A phenylalanine flanked by two arginines marked one end of the site on the target, the probable transcription termination protein NusA from Archaea. It lay in a loop that led into a helix bearing both nonpolar and charged side chains. All structures and binding outcomes described here came from computation, and none was measured.

Target sequence: MGRFRLGAEEIKYMTLFETLTGAMVKDCVQVQNAMGFLVNEGDMGLAIGKNGSNIERVRQVIGKSIFVMEFSDSVKEFIRNLFRPIKIRQIRIYELNNERIVDVDIDKKDRRKAIGQEGIRIKIAKELSKRHYNIDNINIKAV

Starting minibinder, 65 residues: NEFDIEEFRKKIVPLDHPQYILLKKMIKDSLDFLKKNGLKTSRAKSFLKALVGEEVTEKIYKELN

Structure prediction before any mutation:
């Protein structure tokens, strides 16, 4: 069972996010000059806001790129949510050498979007997956 | 320093415990940050309630006001 620890900066940004958006925030992670926020299931609309107004306000105050992902109690739905709006064709979860690994099948045209600039999106997805589902790796399979 | 939410939730923590003092400082800094940006602090309460429960939240807010 992984430990759920938060530093002062993460608590500050989670507090800000919830204040600006009204969405309930479960976690946040920092990767390079980006922030990933994990919100409660059902709260994506609040997090984004009408025409993206809420998420844009968060970006302006924090001064970083912002990613928002929706939590789910279903591990497969959680993984799908990490890559929304990219269509996931198939998710396979398996263990190899005591590591939990996820393969995600997507269209070739979406591979670059799933990885994100400088790998930021996939790094955020991997970190949230490790913290919440003990997933050790996510492999993008372009088909 | 990092705040360990799971350990905090498992225990009844006295008000002079280092983890409570750390949490209170982190929350004060967060509220000051909100004020600096012209934001109200009322919604921050719901985040803290989800994190540490209503009783601890109310004590922290009372002590910071």
């Amino acid at each position: 069972m992984g430990r759920f620890r938060l530093g002062a900066e993460e608590i500050k940004y989670m507090t800000l996010f919830e204040t600006l958006t009204g969405a309930m925030v479960k976690d946040c992670v920092q990767v390079q000059n980006a922030m990933g926020f994990l919100v409660n299931e059902g709260d994506m609309g609040l997090a984004i806001g009408k025409n993206g107004s809420n998420i844009e306000r968060v970006r302006q105050v924090i001064g970083k790129s912002i990613f928002v992902m929706e939590f789910s109690d279903s591990v497969k739905e959680f993984i799908r949510n990490l890559f929304r709006p990219i269509k996931i064709r198939q998710i396979r979860i398996y263990e190899l050498n005591n590591e939990r690994i996820v393969d995600v099948d997507i269209d070739k045209k979406d591979r670059r979007k799933a990885i994100g600039q400088e790998g930021i999106r996939i790094k955020i997805a991997k970190e949230l997956s490790k913290r919440h589902y003990n997933i050790d790796n996510i492999n993008i399979k372009a088909v | 320093n990092e705040f360990d939410i799971e350990e905090f939730r498992k225990k009844i923590v006295p008000l002079d415990h280092p983890q409570y003092i750390l949490l209170k400082k982190m929350i004060k800094d967060s509220l000051d940050f909100l004020k600096k940006n012209g934001l109200k602090t009322s919604r921050a309460k719901s985040f803290l309630k989800a994190l540490v429960g209503e009783e601890v939240t109310e004590k922290i807010y009372k002590e910071l006001n």

Each mutant was built on and compared with the template, the best design at that point. All mutations were in the binder.

## Mutant 1: N1E

N1E, at the binder's N terminus, left predicted affinity about the same. Neither the starting design nor the mutant could be placed reliably on the target, so no contact could be assigned to the added negative charge. The starting design remained the template.

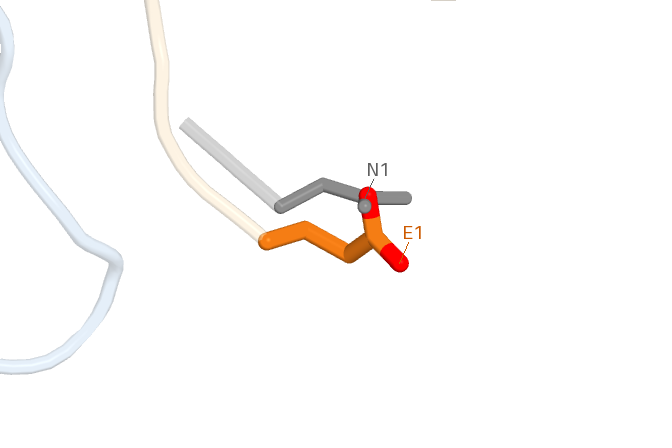
N1E, with the old side chain in gray and the new one in orange; target residues, blue in close-ups, were too distant to be drawn here. Dashes in these pictures mark polar contacts in a single prediction; a bond that most other predictions lack is treated as absent in the text.

## Mutant 2: S30Y

S30Y, in binder helix 2, was computed to be unfavorable and was dropped. A small polar side chain became a large aromatic one, but with both poses uncertain, the contacts offered no explanation.

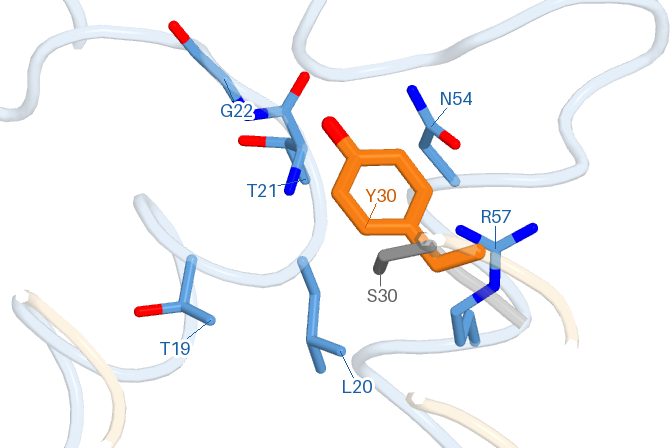
S30Y, with the old binder laid onto the new pose, near target T19, L20, N54 and R57.

## Mutant 3: F33W

Predicted affinity decreased with F33W, also in helix 2. The larger indole ring may have been harder to accommodate, although there was no dependable model of the complex to support this. F33 was retained.

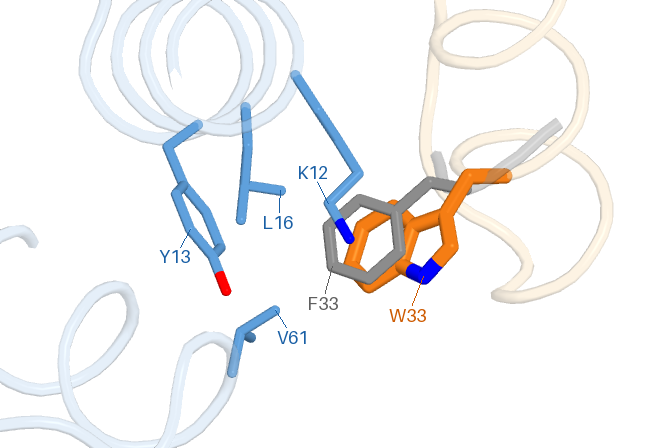
F33W with target K12, Y13, L16 and V61.

## Mutant 4: F47L

F47L, in helix 3, was predicted to be tolerated but brought no gain, so the template stood. The binding mode was unresolved with either side chain, and the tie therefore said little about what this position needed in a formed interface.

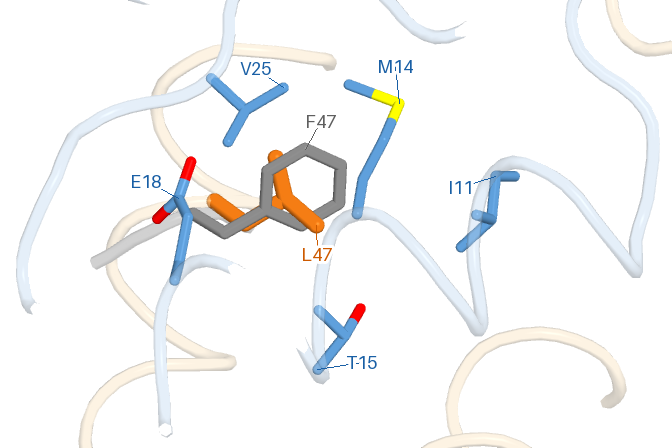
F47L beside target I11, M14, T15, E18 and V25.

## Mutant 5: N37I/V56I

The modelled interaction was essentially unchanged by N37I/V56I. The pair added nonpolar surface to helices 2 and 4 without settling where the binder sat, and neither mutation was kept.

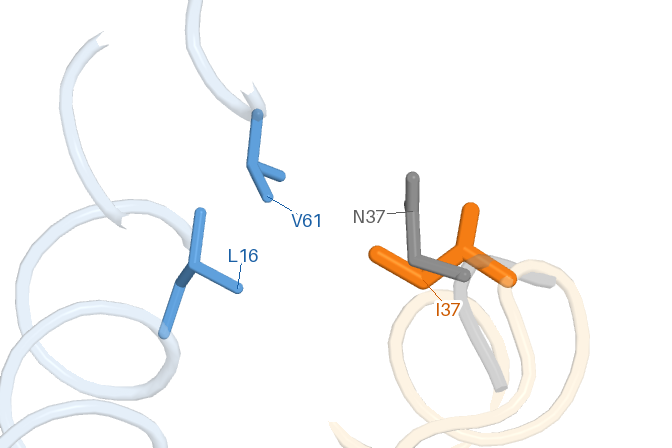
N37I with target L16 and V61.

## Mutant 6: E6D

E6D, in helix 1, increased predicted affinity and entered the template. The binder now adopted a credible pose, in which D6 only grazed target G2, R3 and F4. Aspartate kept the negative charge on a side chain one methylene shorter, but such faint contacts did not by themselves explain the improvement.

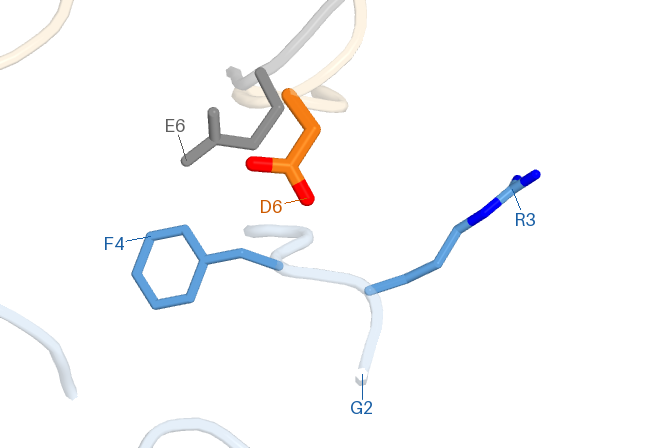
E6D next to target G2, R3 and F4.

## Mutant 7: F3L

With F3L, in the binder's N-terminal loop, the modelled interaction became far stronger, and the mutation was carried forward. Both residues formed a backbone-to-backbone hydrogen bond with target L6, but leucine also rested against target I11.

Binder I5 and L51 gained contact with target L6, and binder R9 with target F4, while packing was lost between binder D4 and target R5 and between binder R43 and target E18. The branched aliphatic side chain probably fitted beside I11 better than the flat ring, letting neighboring residues settle against the target loop.

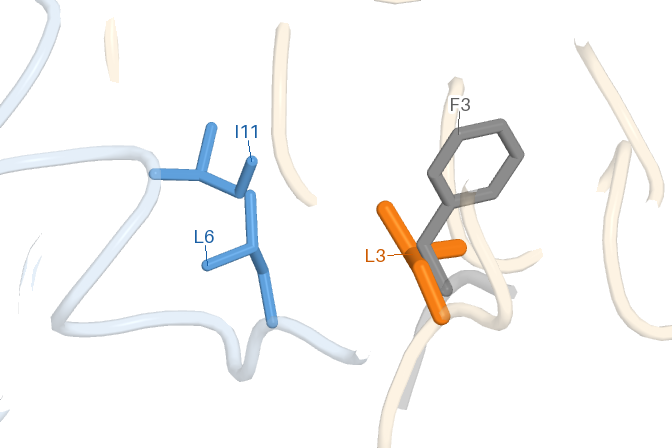
F3L with target L6 and I11.

## Mutant 8: L3F/E55D

L3F/E55D was predicted to be severely damaging and was rejected. The restored phenylalanine kept the backbone hydrogen bond to target L6 but lost the contact with I11. Binder D4 and E7 gave up their salt bridges to target R3, and binder R9 left target F4, although binder D4 and R43 again lay against target R5 and E18, respectively.

Position 55, in helix 4, had no lasting target contact with either acid. Given the effect of F3L alone, its reversal was the likely cause.

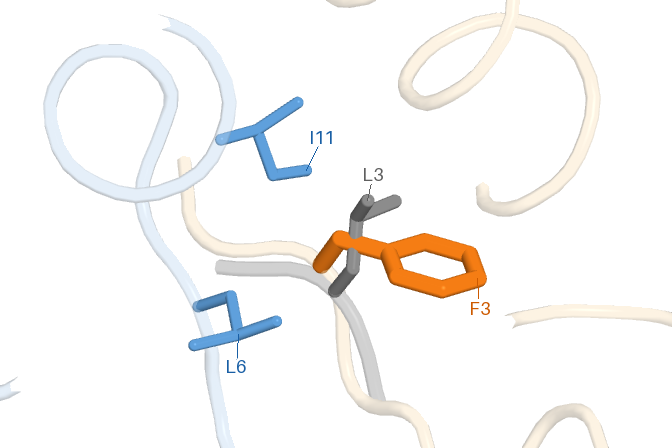
L3F with target L6 and I11.

## Mutant 9: L3A

Predicted affinity fell sharply with L3A, and the template kept leucine. Whereas L3 had bonded to the backbone of target L6 and touched I11, the mutant could no longer be positioned with confidence. Alanine has the same backbone groups, which suggested that the pairing depended on a side chain long enough to reach I11.

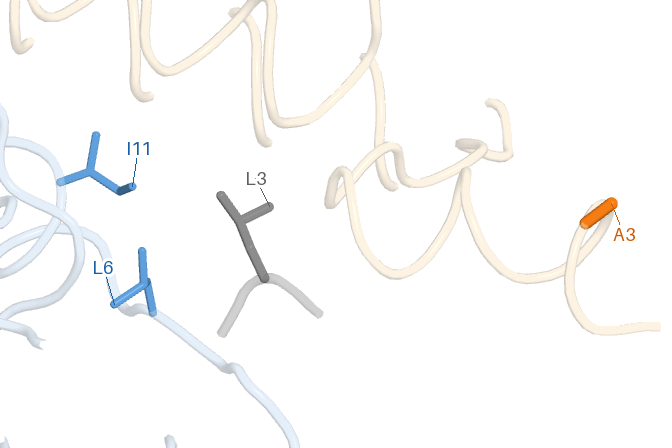
L3A, laid onto the earlier design's pose, with target L6 and I11.

## Mutant 10: F47W

F47W was computed to be unfavorable and was not adopted. F47 lay across I11, M14, T15 and E18 of the target helix. Tryptophan kept these contacts, extended to target M24 and V25, and hydrogen-bonded to the V25 backbone, while binder A50 met M24.

However, the salt bridges from binder D4 and E7 to target R3 disappeared. The larger ring may have shifted the binder, gaining local contact at the expense of the interface along the loop.

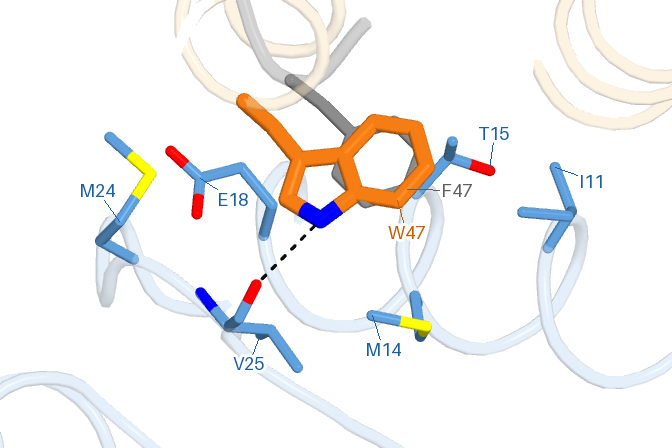
F47W among target I11, M14, T15, E18, M24 and V25.

## Mutant 11: L3E/R9A

The modelled interaction became much weaker with L3E/R9A, and both mutations were discarded. In the template, binder L3 engaged target L6 and I11, and R9 in helix 1 leaned on target F4; the mutant had no trustworthy pose. A carboxylate in a nonpolar site and the removal of arginine's long side chain could each have been costly, and their effects were not separated.

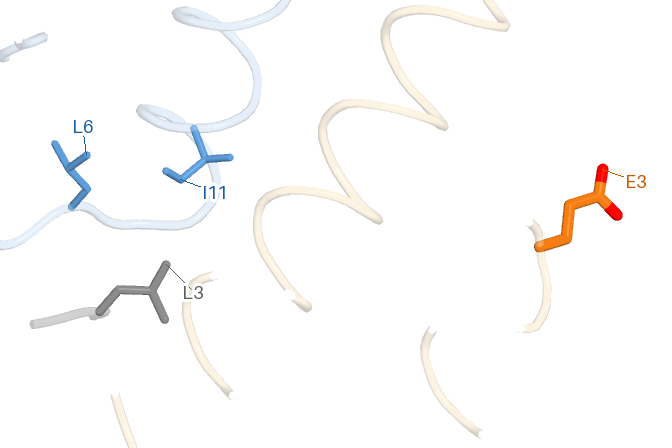
L3E, laid onto the earlier design's pose, with target L6 and I11.

## Mutant 12: L34T

L34T, in helix 2, was expected to hurt binding, so leucine stayed. L34 spanned target L16 and T19, whereas the shorter, more polar threonine reached only T19. Binder R43 also lost T19, and binder E7 its salt bridge to target R3.

Binder S30 gained contact with target K12 and T15, including a hydrogen bond to the K12 backbone. These additions apparently did not offset the losses, among them the nonpolar cover on L16.

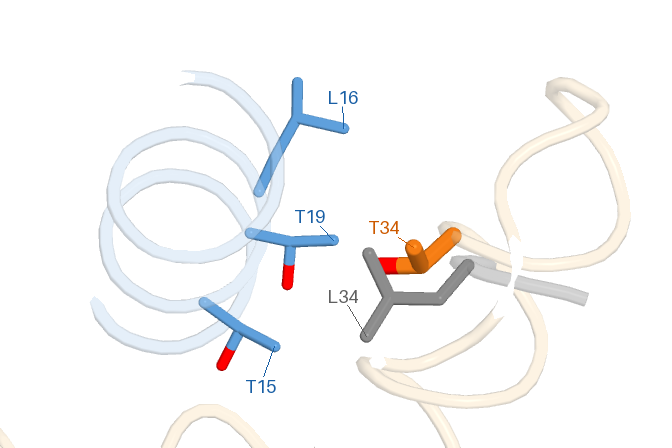
L34T facing target T15, L16 and T19.

## Mutant 13: F47I

F47I caused a large decrease in predicted affinity and was set aside. Isoleucine still touched target M14 and E18 but no longer I11 or T15, and the salt bridge from binder E7 to target R3 was lost. New packing by binder R43 and a hydrogen bond from binder S46, both with target E18, did not compensate.

A short, β-branched side chain probably could not cover the helix face as the ring had. Leucine had been tolerated here, but only in a template without a defined pose.

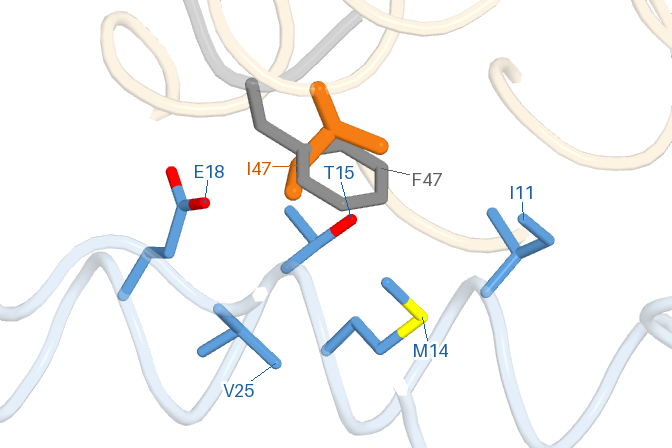
F47I beside target I11, M14, T15, E18 and V25.

## Mutant 14: D4Q

D4Q, in the N-terminal loop, weakened the modelled interaction and was not retained. Aspartate formed a salt bridge with target R3, while neutral glutamine merely brushed target F4 and R5. A negative charge thus appeared useful opposite this arginine-rich stretch.

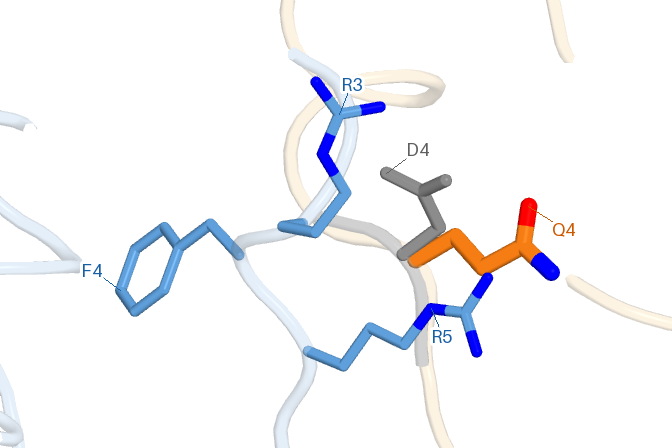
D4Q with target R3, F4 and R5.

## Mutant 15: L48F/A50R

L48F/A50R, in helix 3, was predicted to be advantageous and became the template. L48 had made no persistent target contact, but F48 reached target I11 and T15. A50 had only skimmed target M24, whereas R50 lay against it and formed a salt bridge with target E18.

Binder D4, F33 and L51 also gained packing with target R5, Y13 and I11, respectively. Binder F47 lost I11, and binder E7 its salt bridge to target R3. Both the added aromatic surface and the new charge pair plausibly contributed, but neither mutation was examined alone.

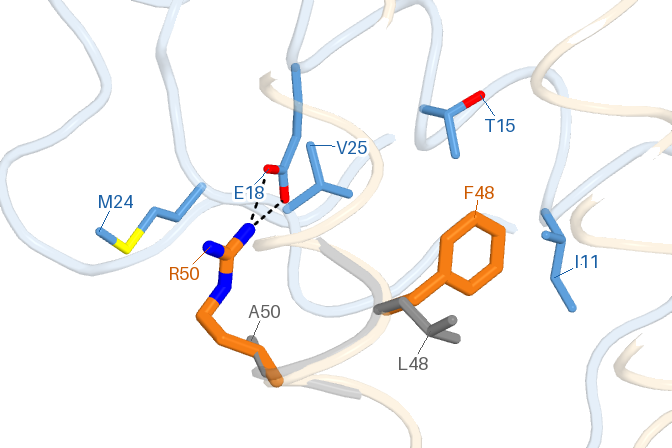
L48F/A50R with target I11, T15, E18, M24 and V25.

## Mutant 16: S30L

Predicted affinity decreased with S30L, leaving the template unchanged. Serine made only marginal contact with target I11, K12 and T15. Leucine pressed against K12 and T15, but binder F33 lost target Y13, and binder L34 lost target T15 and L16. Extra bulk may have propped helix 2 away from the target, a reading compatible with the earlier result for S30Y.

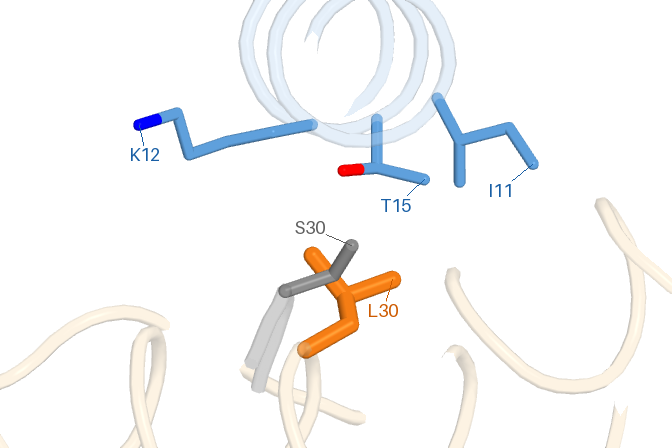
S30L opposite target I11, K12 and T15.

## Mutant 17: D6E

The reversion D6E was computed to be neutral, and D6 was kept. In this template, aspartate hydrogen-bonded to the backbone of target F4, a residue that glutamate scarcely reached. The earlier advantage of aspartate thus seemed to depend on context, perhaps fading once other contacts held the binder in place.

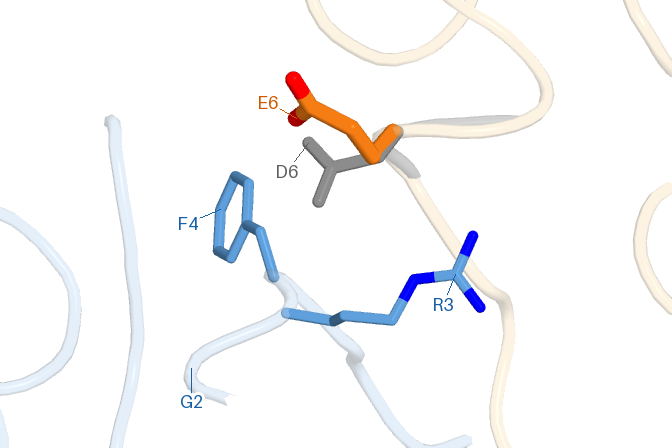
D6E near target G2, R3 and F4.

## Mutant 18: D6M

D6M was predicted to be tolerated, without improving on the template. Methionine exchanged the hydrogen bond for packing against target F4, while binder R9 lost its packing with F4 and binder D4 with target R5. Together with D6E, this suggested that neither the hydrogen bond nor the charge at position 6 was essential in this template.

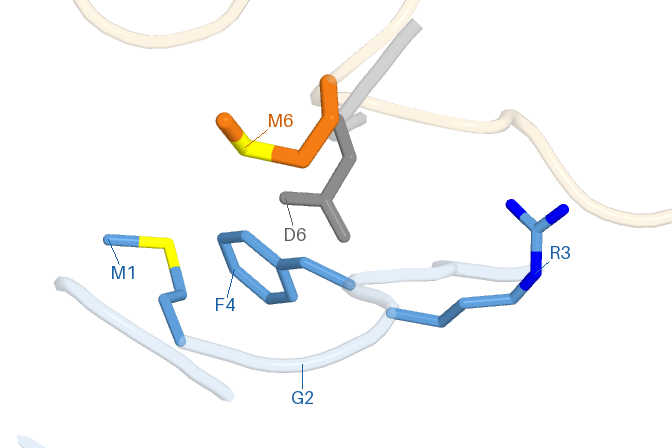
D6M with target M1, G2, R3 and F4.

## Final design and interface preferences

The best design was mutant 15, which carried F3L/E6D/L48F/A50R. Its interface was modelled with confidence, and its predicted binding was far better than that of the starting design.

Final sequence: NELDIDEFRKKIVPLDHPQYILLKKMIKDSLDFLKKNGLKTSRAKSFFKRLVGEEVTEKIYKELN

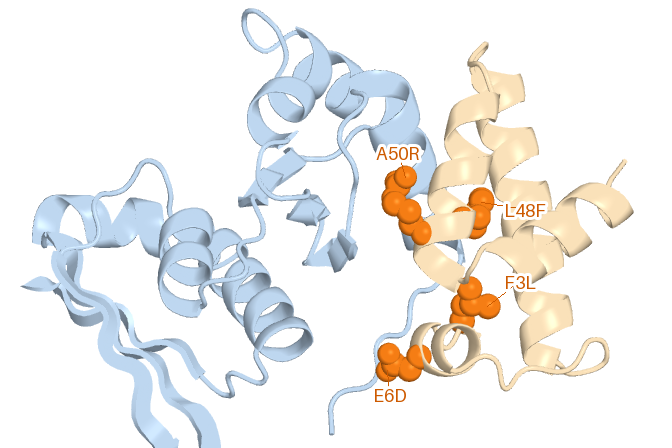
The final complex, with the target in pale blue, the binder in pale orange and the side chains of F3L/E6D/L48F/A50R as orange spheres.

Along the target loop, the predictions favored backbone pairing of binder L3 and I5 with target L6 and F4. Position 3 did best with leucine, which reached target I11, and far worse with phenylalanine or alanine. Aspartate was preferred to glutamine at position 4, where it paired with target R3 or, in the final design, R5. Position 6 accepted aspartate, glutamate or methionine once the interface was established.

Along the target helix, the predictions favored a nonpolar face built from binder F33, L34, F47, F48 and L51, with R50 at its edge opposite target E18; F48 and R50 were supported only as a pair. They argued against bulk at position 30, threonine at 34, isoleucine or tryptophan at 47 and, without a reliable pose to explain it, tryptophan at 33. Overall, they favored side chains sized to cover the target helix while preserving the pairing with its loop.